Nanobody design against a halobacterial ArsR family regulator

An arginine, long and positively charged, stood out on one strand of the site examined here, among valines, a leucine, alanines and glycine-bearing loops. The target was an ArsR family transcriptional regulator from Halobacteria, possibly a single domain of it, and the binder was a nanobody. All structures and binding effects described here were computational predictions, not measurements.

Target sequence: MGDSEDSDDERDDTGKFTEKYPASAFLDALRNLGGAAGTADVADEIGCPQRTAYHRLSNLRDDGQIDSRQVGGAMLWVVENGG

Starting nanobody: EVQLVESGGGLVQAGDSLRLSCTASGRISSSSPMAWFRQAPGKEREFVSVIYPRFGLTDYADSVRGRFSISADSAKNTVYLQMNSLKPEDTAVYYCAVLPPFSLRVERLGDADAHWGQGTQVTVSS

Numbering ran sequentially along each chain, without an antibody scheme. Each trial made substitutions in the parent, the best design up to that point, and was compared with it.

Trial 1. Taken together, Y52F in CDR2 and R105I in CDR3 appeared to disfavor binding strongly in the model. Y52 had rested against target V71 and L76, and R105 had formed a salt bridge with target D67. The variant, lacking both the hydroxyl and the charge, had no reliable pose, so neither substitution could be singled out.

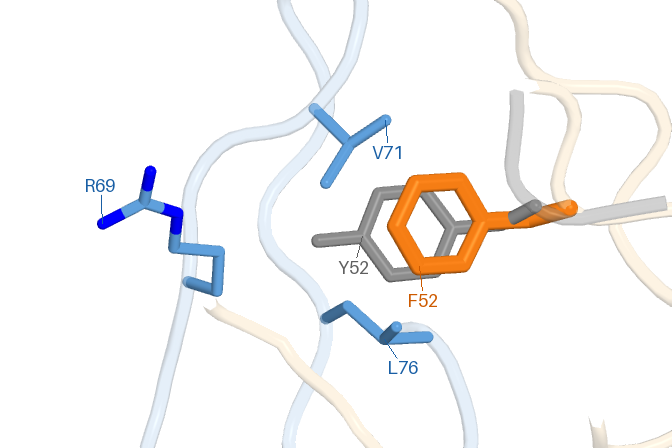
Y52F near target R69, V71 and L76, with the old side chain gray, the new one orange and target residues blue. Each close-up shows one of several predicted models, with close polar atoms joined by dashes; a bond that most other predictions lack is treated as absent in the text.

Trial 2. Next came F55Y with D59K, both in CDR2, which were predicted to worsen binding greatly. F55 had covered target A36, A37 and L76, while D59 had paired with target R69. No dependable pose emerged. A hydroxyl on a nonpolar patch or a lysine facing an arginine could each have been responsible.

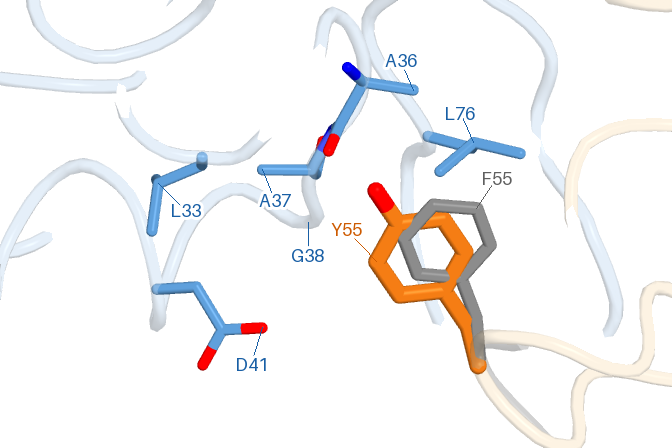
F55Y laid onto the parent's pose, near target A36, A37 and L76.

Trial 3. For D59L alone, the predicted binding outlook was strongly negative. The aspartate's salt bridge to target R69 gave way to an uncertain pose. Leucine is similar in size but has no charge or side-chain hydrogen bonding, so polarity probably mattered here.

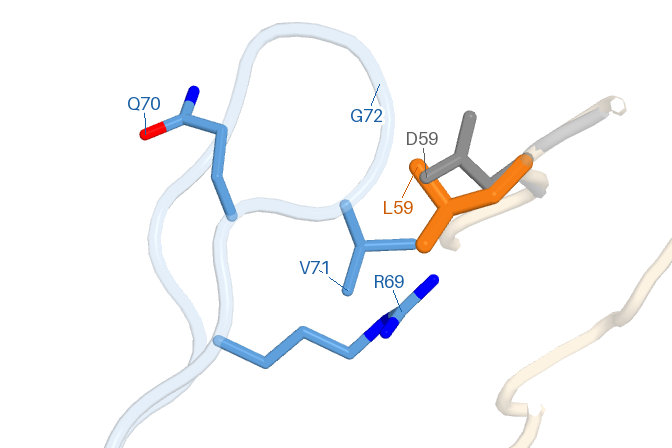
D59L laid onto the parent's pose, near target R69, V71 and G72.

Trial 4. With V106W in CDR3, predicted affinity rose sharply. The valine had only grazed target R69, whereas tryptophan lay against both R69 and V71; its broad ring plausibly suited the arginine's long, flat-ended side chain. Binder D59 also gained a hydrogen bond to the target G72 backbone, though binder L104 lost target L76. This variant became the parent.

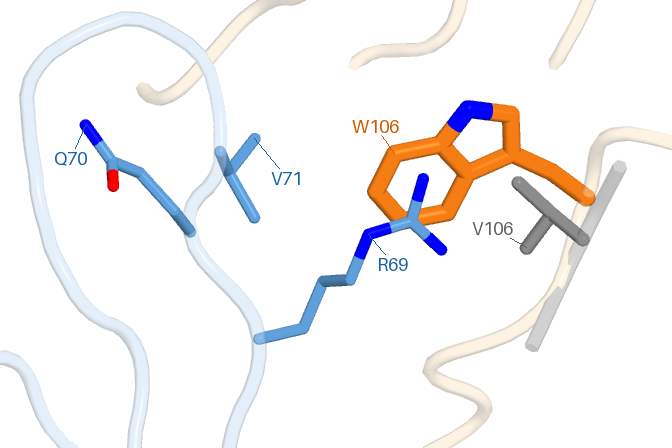
V106W beside target R69, Q70 and V71.

Trial 5. Taken on its own, F55L appeared to favor binding in the model. Leucine kept target A36 and A37 but gave up L76, which binder L104 regained. Binder R54 added a hydrogen bond to the target A36 backbone, while binder L57 left target A74. The smaller side chain may have let its neighbors settle better, and it was carried forward.

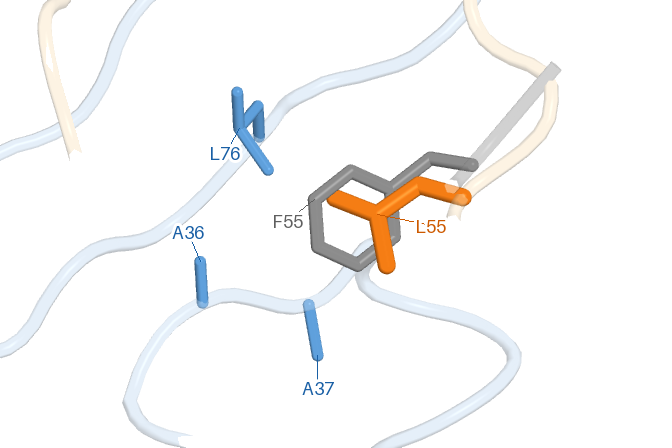
F55L beside target A36, A37 and L76.

Trial 6. Next came R54F with L57V in CDR2, which worsened predicted binding greatly. R54 had donated hydrogen bonds to the backbone of target L33 and A36; phenylalanine could not, and found no lasting contact. The shorter V57 kept target V71 but no longer reached L76. Binder Y52 also lost V71, and binder F102 lost A36. Either substitution could have caused the decline.

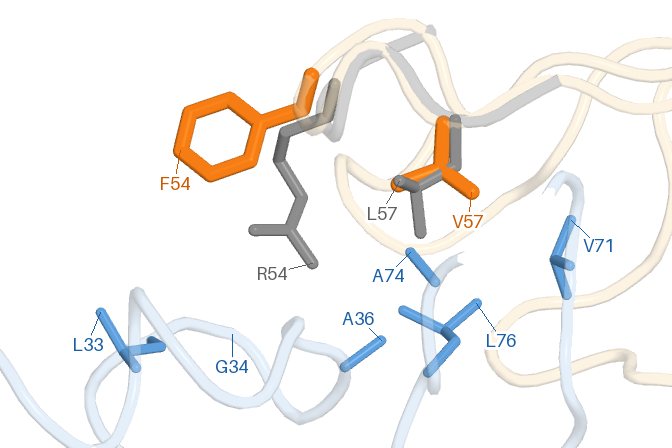
L57V and R54F near target L33, A36, V71 and L76.

Trial 7. For T58Y in CDR2, the predicted binding outlook was neutral. Both residues bonded to target G72 backbone to backbone, which probably explained why the side chain mattered little. Binder W106 slipped off target V71 at no evident cost. The parent was kept.

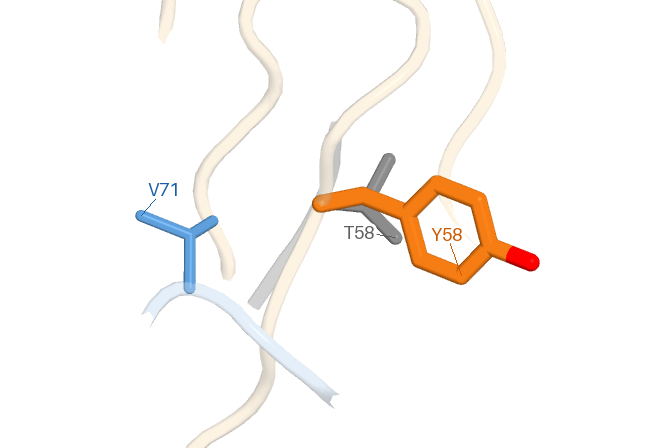
T58Y near target V71.

Trial 8. With T58H, predicted affinity stayed about the same. Histidine only brushed target V71 and G72, and the backbone hydrogen bond was gone, suggesting that this bond was itself dispensable. The substitution was not kept.

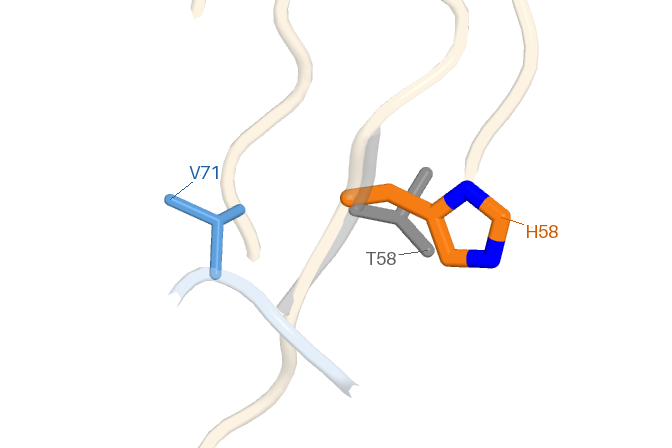
T58H near target V71.

Trial 9. Taken together, F102R and R105E in CDR3 appeared to disfavor binding in the model. F102 had covered target G34, G35, A36 and V78. Arginine kept G35 and V78 and extended toward V79, hydrogen bonding to N81 and the E80 backbone. Binder L55 lost target A36, and binder L104 lost L76. Position 105, by now clear of target D67, only skimmed R69 with either charge. The new polar bonds may not have repaid the lost nonpolar contact, though neither substitution was isolated.

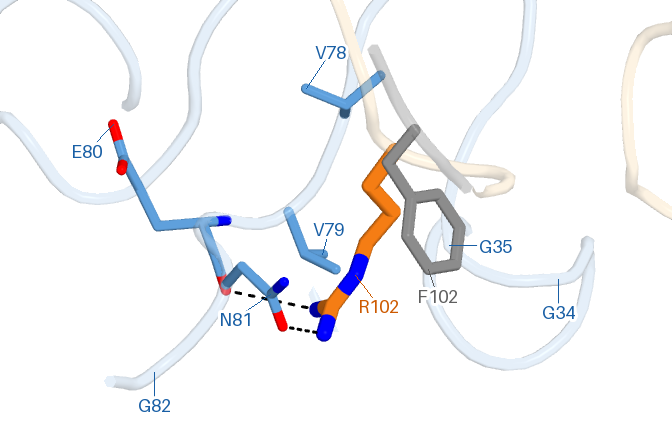
F102R near target G35, V78, V79, E80 and N81.

Trial 10. Next came R54M with F102V, which were predicted to worsen binding. Methionine lost the arginine's hydrogen bonds to the target backbone and made no stable contact. Valine retained target G35 and V78 but not G34 or A36, and binder D59 eased away from target G72. Both substitutions removed contacts, so their shares were unclear.

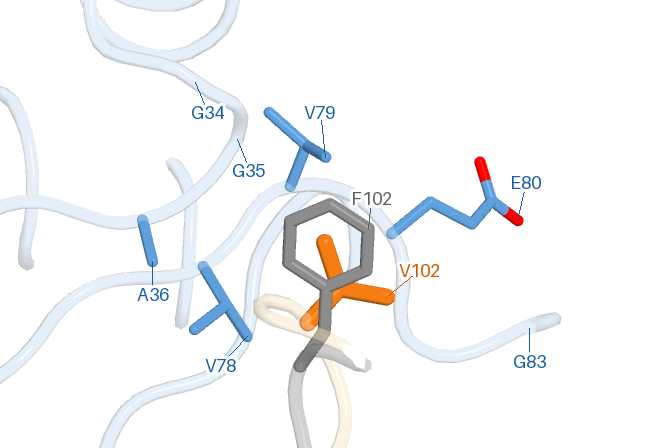
F102V near target G34, G35, A36 and V78.

Trial 11. For the reversion W106V, the predicted binding outlook was strongly negative. Contact with target R69 and V71 shrank to a glancing touch on R69, and binder T58 and D59 loosened from target G72. Binder R54, L55 and R105 regained target G34, L76 and the D67 salt bridge, respectively, without compensating. This supported the value of a large ring at 106.

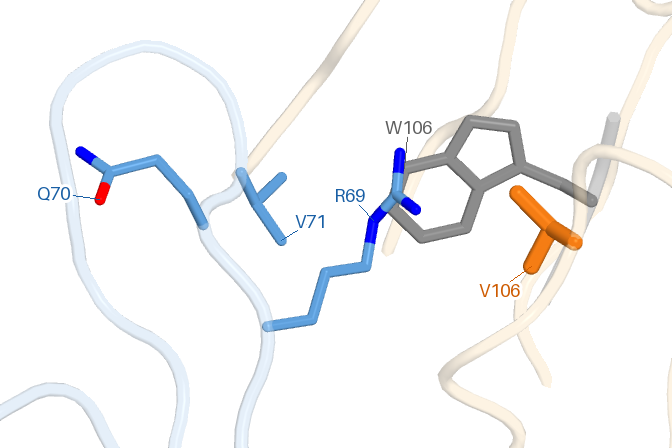
W106V beside target R69, Q70 and V71.

Trial 12. With M34R in CDR1 of the binder, predicted affinity hardly moved. Neither side chain engaged the target, and binder W106 again left target V71 without apparent penalty. The parent stood.

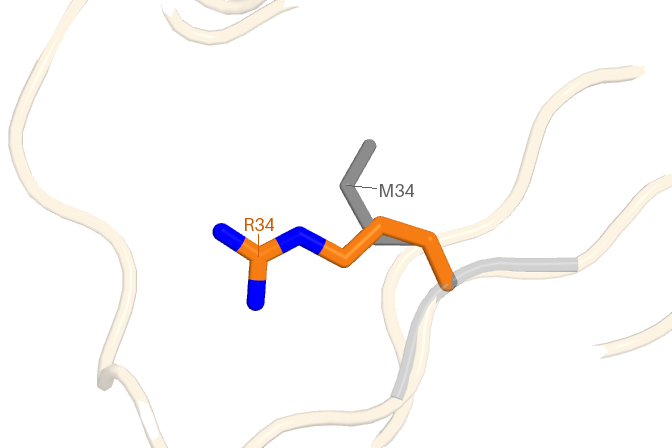
M34R, with no target residue close enough to be drawn.

Trial 13. Taken on its own, L104F in CDR3 appeared to disfavor binding strongly in the model. Leucine had nestled among target D67, S68, R69, L76 and V78. Phenylalanine kept the backbone hydrogen bond to R69 and reached G83, but lost S68 and L76, while binder F102 came off target A36 and V78. The ring was probably too bulky for this spot and disturbed its neighbor.

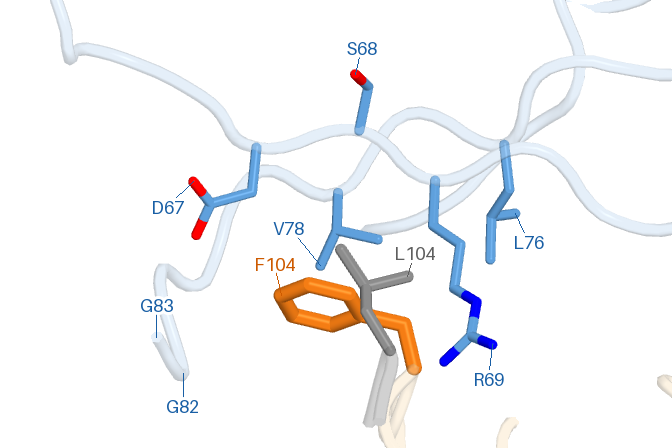
L104F among target D67, S68, R69, L76, V78 and G83.

Trial 14. Next came S103N in CDR3, which left predicted binding about level. Neither residue held a contact with the target. Binder D59 drew back from target G72, and binder F102 from A36 and V78; the contacts did not explain why this cost so little. The parent was unchanged.

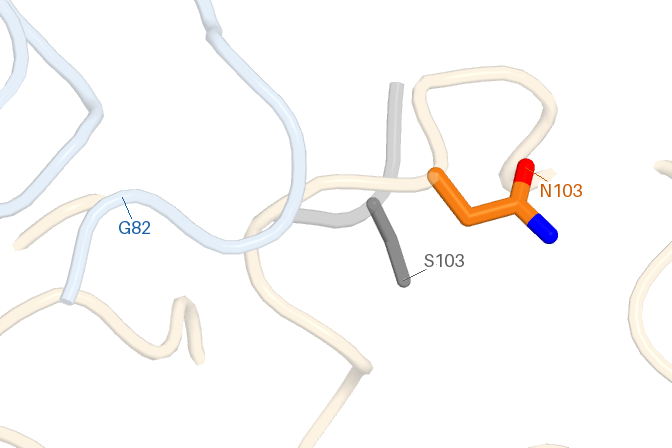
S103N near target G82.

Trial 15. For E107P in CDR3, the predicted binding outlook was strongly negative. The glutamate had formed a salt bridge with target R69, and the variant could not be placed reliably. Proline both removes the charge and constrains the backbone, and either might have been the cause.

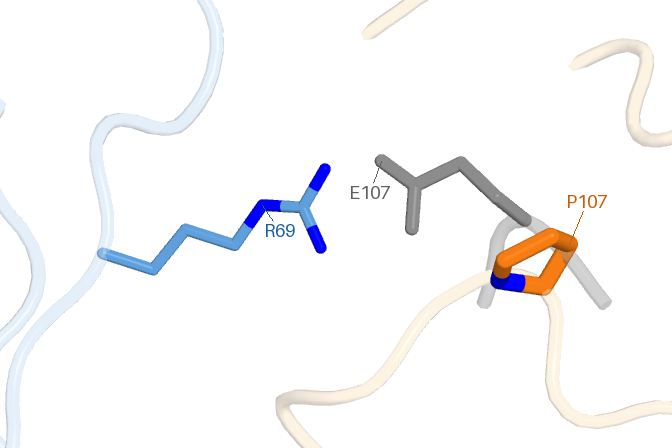
E107P laid onto the parent's pose, near target R69.

Trial 16. With D59L, now in the current parent, predicted affinity fell sharply. Here D59 had touched target V71 and G72 and hydrogen bonded to the G72 backbone. The variant bound in a different modelled pose, with leucine against target G35 and A36. As in trial 3, a polar contact at 59 seemed to help hold the orientation.

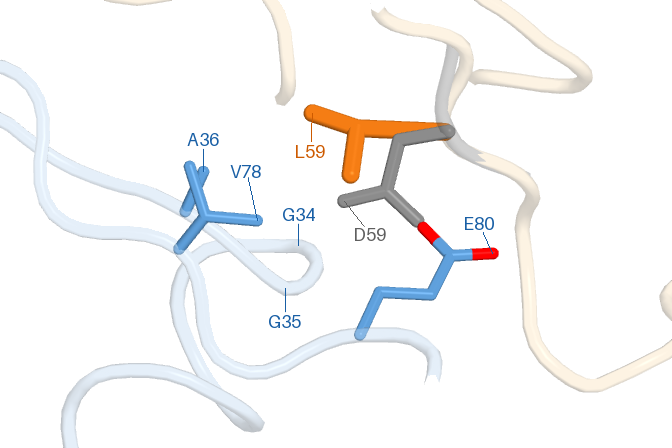
D59L with the old binder laid onto the new pose, near target G35 and A36.

Trial 17. Taken together, S31N in CDR1 and R105D in CDR3 appeared to favor binding in the model. Serine had only approached target G34, whereas the longer asparagine hydrogen bonded to its backbone. Position 105 stayed at the fringe of target R69, although a negative charge may have suited that arginine better. Neither was tested alone, and both were kept.

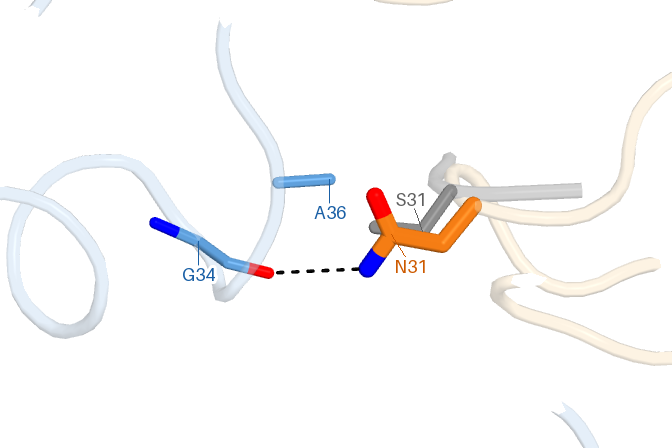
S31N near target G34 and A36.

The best design was that of trial 17, carrying S31N, F55L, R105D and V106W. It was predicted to bind far better than the starting nanobody, with a confidently modelled interface.

Final nanobody: EVQLVESGGGLVQAGDSLRLSCTASGRISSNSPMAWFRQAPGKEREFVSVIYPRLGLTDYADSVRGRFSISADSAKNTVYLQMNSLKPEDTAVYYCAVLPPFSLDWERLGDADAHWGQGTQVTVSS

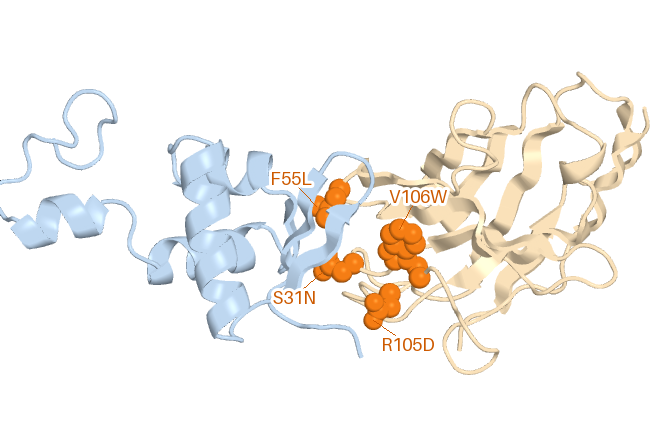
The final complex, with the target pale blue, the binder pale orange and side chains that differ from the start as orange spheres.

The predictions favored a binder that surrounded target R69, with tryptophan at 106 against its side chain, glutamate at 107 for the salt bridge and leucine at 104 bonded to its backbone and fitted beside L76 and V78. They also favored aspartate at 59, near the target G72 backbone, and leucine over phenylalanine at 55, on target A36 and A37. Support for the rest came only from paired substitutions: Y52 and L57 over target V71 and L76, F102 over G35, A36 and V78, the hydrogen-bond donors N31 and R54 facing the backbone from L33 to A36, and aspartate at 105. Binder positions 34, 58 and 103 tolerated what was tried, without gain. The clearest things to avoid were leucine at 59, phenylalanine at 104, a side chain as small as valine at 106 and proline at 107.